The target is a STAS domain-containing protein from Piscirickettsiaceae.

Target sequence: MSDTTLTLPESLTIHQIEAHFGGLKLALDSDADLFKLDAGEVESVDTAGLQSLLVLVKQLQAAGKQIEWINAGDAITQAADRVGLTEKLKLTA

Starting binder sequence: NNNADKKEIRELLERLGVLLKEYARASEGEKLDVLTEIATAVSRLARVSGKKEKMSAAFGDFLETLVDEPDADLEEVGERLLARLIAIA

This is the structural model for those sequences.
């Protein structure tokens, strides 16, 4: 099993959305089997940013990839809880 | 917003109308590229209009529909997003 780490940006907002979809394209082209989503740098999150992450998670799962969150702090977990996406994003321990 | 901003907003909304129709017709291999162009245009629209929170919510709801309703009529979903963006802008 090979893995790779996708480092999420400091700002997960509508203004950074192009980078998010760029990262998804690279992930779908990768041969890795496990994608570690590193949220350690995340400080700002909005609704579009969270939903773009859900697109990423769903597309990776549909491609048969495994997902593991690392360094998920308050910024991303509280934002996901507020809008009810914690389970869908696999942010629960 | 000044007259240059209003012109850019109109142009972005026109481009978004074209892109959303392209998304509905795109093959599976093309959908992500077209979605990226849509996201970039909405991001610019949010910046020029000053309506970041409302634009983010509108685009977020569009993405949610794509995930939660995979059998939805993409032309109807796209038209709903465009109408909402026009109302916000």
């Amino acid at each position: 099993m090979s893995d790779t780490t996708l480092t999420l940006p400091e700002s997960l907002t509508i203004h950074q959305i192009e980078a998010h979809f760029g990262g998804l394209k690279l992930a779908l082209d990768s041969d890795a089997d496990l994608f570690k989503l590193d949220a350690g740098e995340v400080e700002s999150v909005d609704t579009a940013g969270l939903q773009s992450l859900l697109v990423l998670v769903k597309q990776l799962q549909a491609a048969g990839k495994q997902i593991e969150w690392i360094n998920a702090g308050d910024a991303i977990t509280q934002a996901a809880d507020r809008v009810g996406l914690t389970e869908k994003l696999k942010l629960t321990a | 917003n000044n007259n240059a901003d209003k012109k850019e907003i109109r142009e972005l909304l026109e481009r978004l109308g074209v892109l959303l129709k392209e998304y509905a017709r795109a093959s599976e291999g093309e959908k992500l590229d077209v979605l990226t162009e849509i996201a970039t245009a909405v991001s610019r629209l949010a910046r020029v209009s000053g309506k970041k929170e409302k634009m983010s919510a509108a685009f977020g709801d569009f993405l949610e529909t794509l995930v939660d309703e995979p059998d939805a009529d993409l032309e109807e979903v796209g038209e709903r997003l465009l109408a909402r963006l026009i109302a916000i802008a």

All structures and binding outcomes here are computed predictions, not measurements.

Q: In the binder's second helix, A46 rests against target I14. Is A46->L predicted to strengthen or weaken the complex?

A: It weakens the predicted complex greatly, so the starting sequence remains the working design. The variant has no reliable modelled placement on the target. A likely reason is that the space beside I14 fits a methyl group but not a leucine.

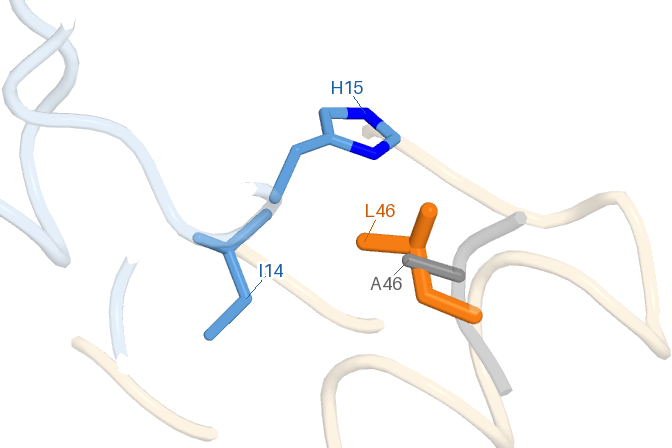
A46->L near target I14 and H15, with the old side chain in gray, the new one in orange and target residues in blue. In every panel, a dashed line is a polar contact in that particular model; some don't hold up in repeat predictions, and the text doesn't count them.

Q: Binder K52, in the third helix, lies against target I14 and H15. If I can only afford mutations that improve binding, does K52->S qualify?

A: It qualifies; predicted binding rises sharply, and S52 enters the working design. The serine forms a hydrogen bond with H15. The gain may owe less to that bond than to removing a long, charged side chain from a tight spot beside hydrophobic I14.

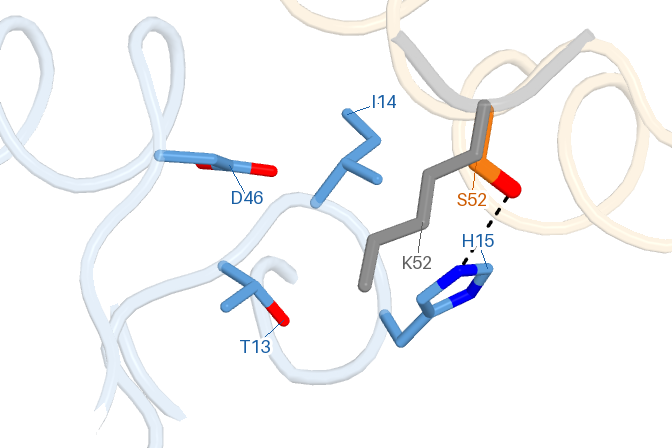
K52->S with target T13, I14, H15 and D46.

Q: Consider A46->I, again replacing the binder alanine that touches target I14. Does it raise, lower or preserve binding?

A: It lowers predicted binding by a wide margin, and A46 stays. No dependable bound arrangement emerges. Isoleucine and leucine are both hydrophobic, as I14 is, so their shared problem is probably size.

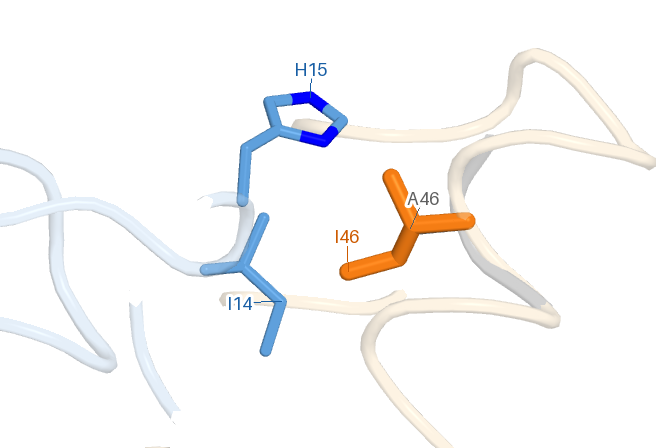
A46->I laid onto the earlier design's pose, beside target I14 and H15.

Q: Binder S43, in the second helix, touches target I14 and hydrogen-bonds to its backbone. Does S43->V strengthen or weaken the complex?

A: The predicted complex is far weaker, and the mutation is dropped. The binder can no longer be placed with confidence. Valine has no hydroxyl for the backbone bond, and its branched side chain may also crowd the site.

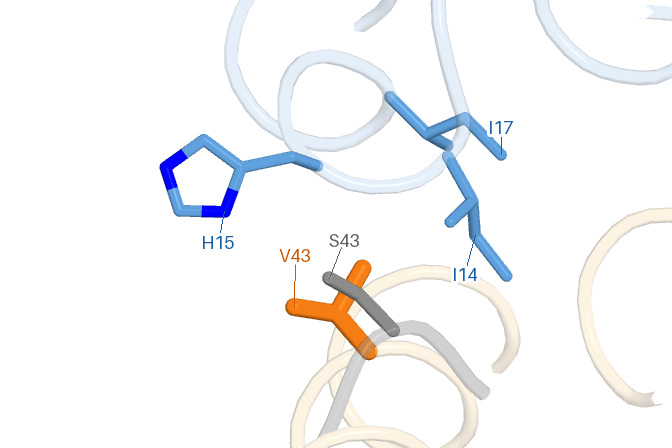
S43->V with target I14, H15 and I17.

Q: In the binder's third helix, E64 contacts target Q51. With a budget only for tighter binders, does E64->R make the cut?

A: It does; predicted binding goes up, and R64 is carried forward. Arginine keeps the Q51 contact and also reaches target L85, although it brings a positive charge close to target K88. The added packing from its long side chain plausibly outweighs that repulsion.

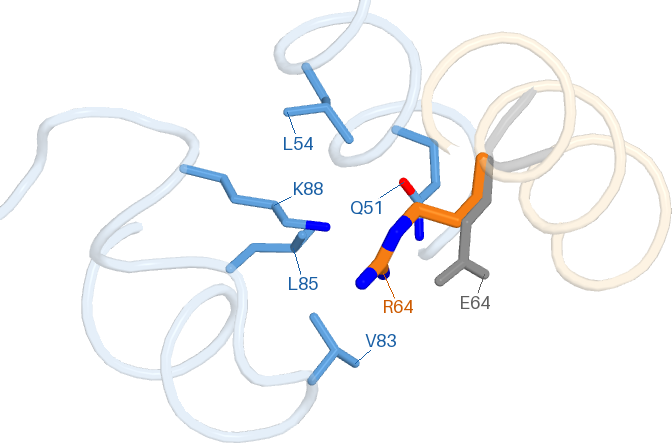
E64->R among target Q51, L54, V83, L85 and K88.

Q: Consider T40->G, which removes a side chain of the binder's second helix that leans on target E18. Does binding rise, fall or hold?

A: Computed binding rises, and G40 joins the working design. Glycine only grazes E18, while binder F59 gains contact with target I17. Glycine usually costs a helix some stability, but here the freed space may let the two surfaces settle together better.

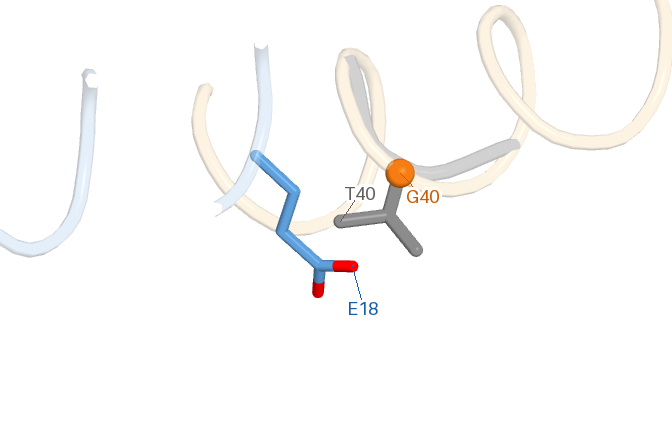
T40->G beside target E18.

Q: Binder L63, in the third helix, nestles among target F21, Q51, S52 and V55. Does L63->V make the complex stronger or weaker?

A: Much weaker, by prediction, so L63 is retained. Of those partners, valine keeps only Q51. It is still hydrophobic, but apparently too short to reach F21 and V55.

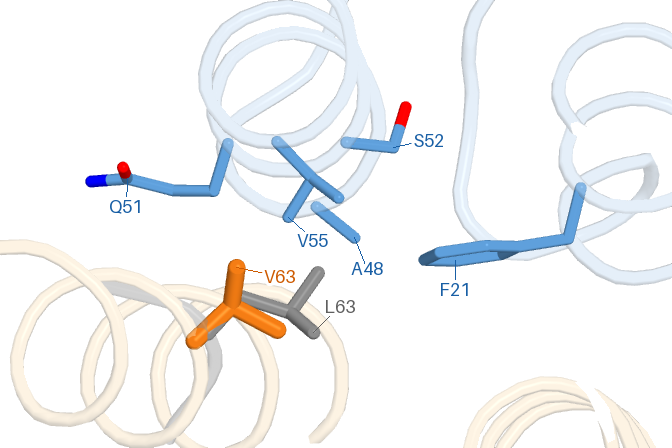
L63->V with target F21, A48, Q51, S52 and V55.

Q: This step, S43->H, replaces the binder serine that bonds to the backbone of target I14. Does it qualify as an improvement?

A: It doesn't; predicted binding goes down, and S43 stays. Histidine lies against target H15 and hydrogen-bonds to its backbone and to target E18. However, the I14 bond is gone, binder R47 loses contact with H15, and binder F59 loses I14. The new polar contacts seem not to repay the disturbed fit.

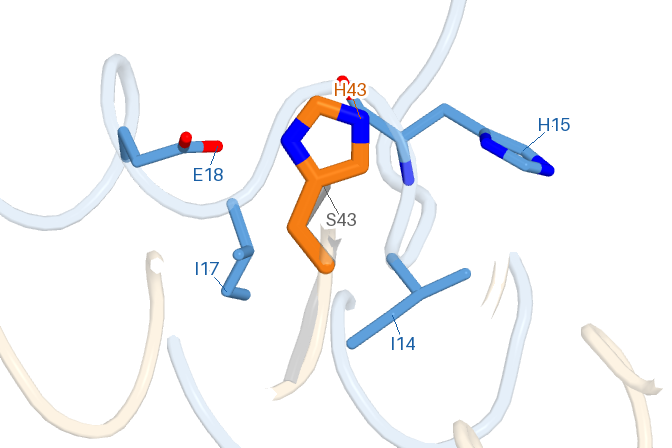
S43->H with target I14, H15, I17 and E18.

Q: Consider L16->I in the binder's first helix, where the leucine makes no lasting contact with the target. Does it raise, lower or preserve binding?

A: It roughly preserves predicted binding, and the working design keeps L16. Isoleucine has no consistent target partner either, which probably explains why this conservative swap matters so little.

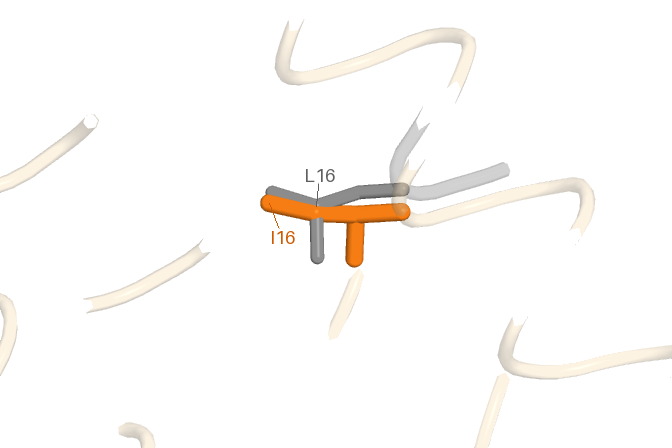
L16->I, with no target residue near enough to draw.

Q: From the binder's second helix, L35 presses against target F21. Does L35->M strengthen or weaken the complex?

A: It strengthens the modelled complex, and M35 is adopted. Methionine still meets F21, while binder A39 gains contact with target E18 and binder T36 loses its contact with F21. A flexible, unbranched chain may fit the aromatic ring better, though the contacts alone do not settle the reason.

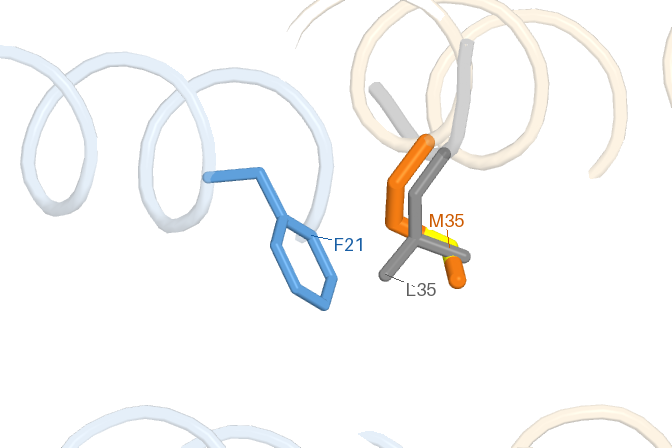
L35->M beside target F21.

Q: Binder S52 hydrogen-bonds to target H15. If only gains in binding are worth paying for, is S52->A worth it?

A: It isn't; predicted binding is about flat, and S52 remains. Alanine merely brushes target I14 and H15 and cannot make the side-chain bond. That suggests serine's advantage over lysine comes mainly from being small.

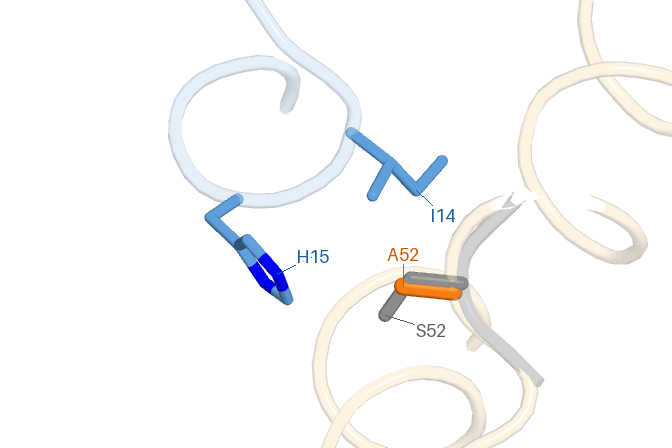
S52->A with target I14 and H15.

Q: Consider E53->D, shortening a residue in the binder's third helix that has no regular target partner. Does binding rise, fall or hold?

A: It holds about level in the prediction, so E53 stays. Aspartate likewise makes no persistent contact. Elsewhere, binder R47 gains a hydrogen bond to target H15, with no evident benefit.

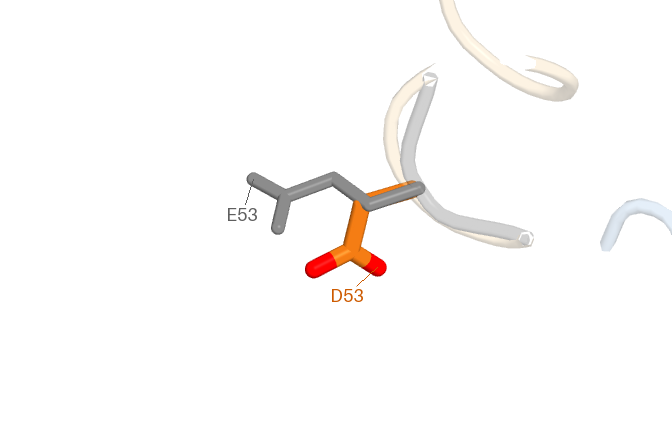
E53->D, with no target residue within drawing range.

Q: S43->N puts an amide in place of the binder hydroxyl that bonds to the backbone of target I14. Is the complex strengthened or weakened?

A: It is predicted to weaken, and the working design is unchanged. Asparagine touches and hydrogen-bonds to target H15 instead. Binder L32 picks up target F21, but binder F59 loses target I17. Together with valine and histidine, this suggests that the position needs serine's small size and its bond to the I14 backbone.

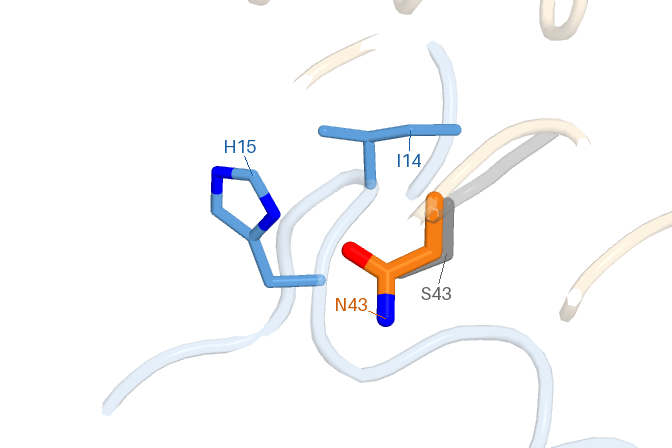
S43->N beside target I14 and H15.

Q: Binder R64 lies along target Q51 and L85, near the like charge of target K88. On a budget reserved for improvements, does R64->F qualify?

A: It doesn't; computed binding is essentially unchanged, and R64 is kept. Phenylalanine contacts Q51 and L85, adds target L54 and removes the charge conflict. Since such different side chains fare alike, reaching this hydrophobic patch probably matters more than carrying a positive charge.

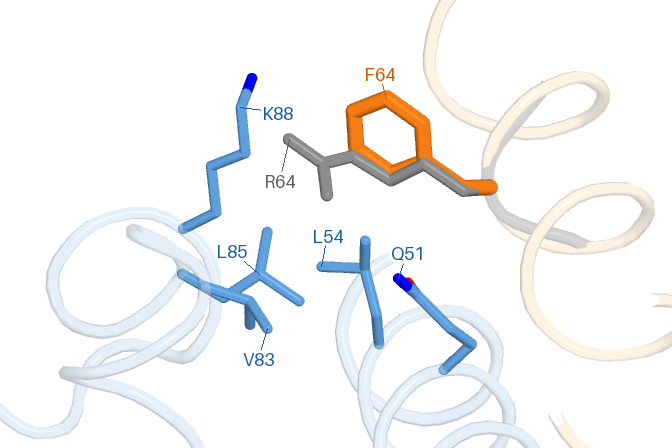
R64->F among target Q51, L54, V83, L85 and K88.

Q: Consider G60->D in the binder's third helix, where glycine just skims target T47, A48 and Q51. Does it raise, lower or preserve binding?

A: It lowers predicted binding severely, so G60 stays. The modelling finds no trustworthy way to seat the variant. The glycine probably marks a close approach of the helix to the target, where aspartate would clash or bury an unpaired charge.

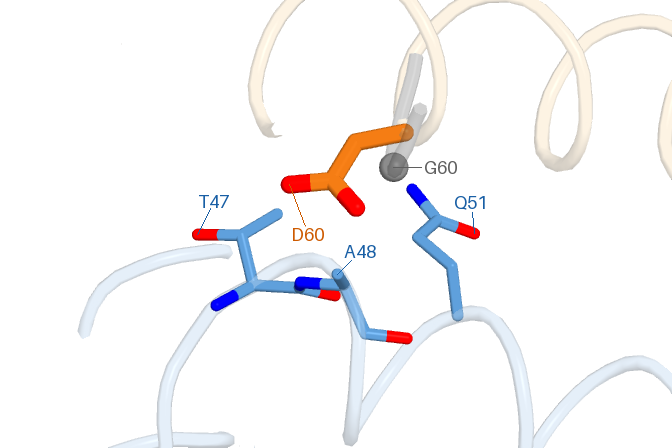
G60->D with target T47, A48 and Q51.

Q: L63->R changes the binder leucine held by target F21, Q51, S52 and V55. Does this step strengthen or weaken the complex?

A: It weakens the predicted complex drastically and is not kept. No convincing bound structure results. Arginine likely forces a long, charged group into a partly hydrophobic site, so with the valine result, both shape and nonpolar character appear to count.

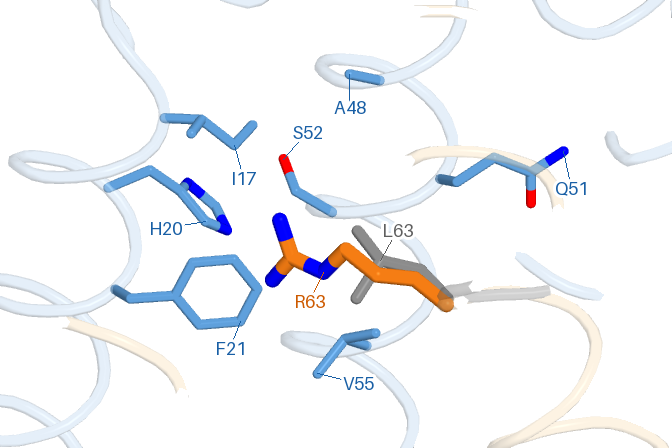
L63->R laid onto the earlier design's pose, among target residues including F21, Q51, S52 and V55.

The best design in the series carries L35->M + T40->G + K52->S + E64->R. It is predicted to bind far better than the start, and its interface is modelled with confidence.

Final binder sequence: NNNADKKEIRELLERLGVLLKEYARASEGEKLDVMTEIAGAVSRLARVSGKSEKMSAAFGDFLRTLVDEPDADLEEVGERLLARLIAIA

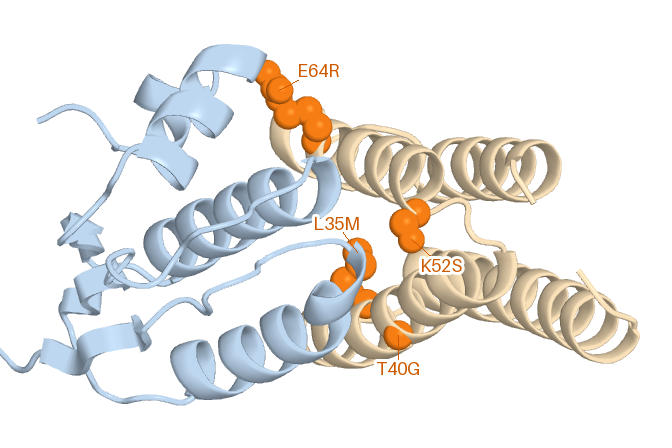
The whole final complex, with the target in pale blue, the binder in pale orange and the side chains that differ from the start as orange spheres.

The predictions favor a binder whose second and third helices fit closely against the target, with small residues around target I14 and H15. That means alanine at binder position 46, serine or alanine at 52, and serine at 43 to bond with the I14 backbone. Glycine is preferred over threonine at 40, facing target E18, and over aspartate at 60, facing target T47, A48 and Q51.

Around target F21, they favor hydrophobic side chains with enough reach: methionine at binder position 35 and, especially, leucine at 63. At 64, either arginine or phenylalanine serves, each extending to target L85. Binder F59 and V67 add packing, binder S56 hydrogen-bonds to target D46 and the backbone of T47 and A48, and binder D33 and D68 form salt bridges with target K25 and K88 respectively, though no mutation tests these positions.

The predictions argue against added bulk at binder positions 43, 46 and 52, aspartate at 60, and a shorter or charged residue at 63. On this target, an extra hydrogen bond appears to be worth less than a close fit.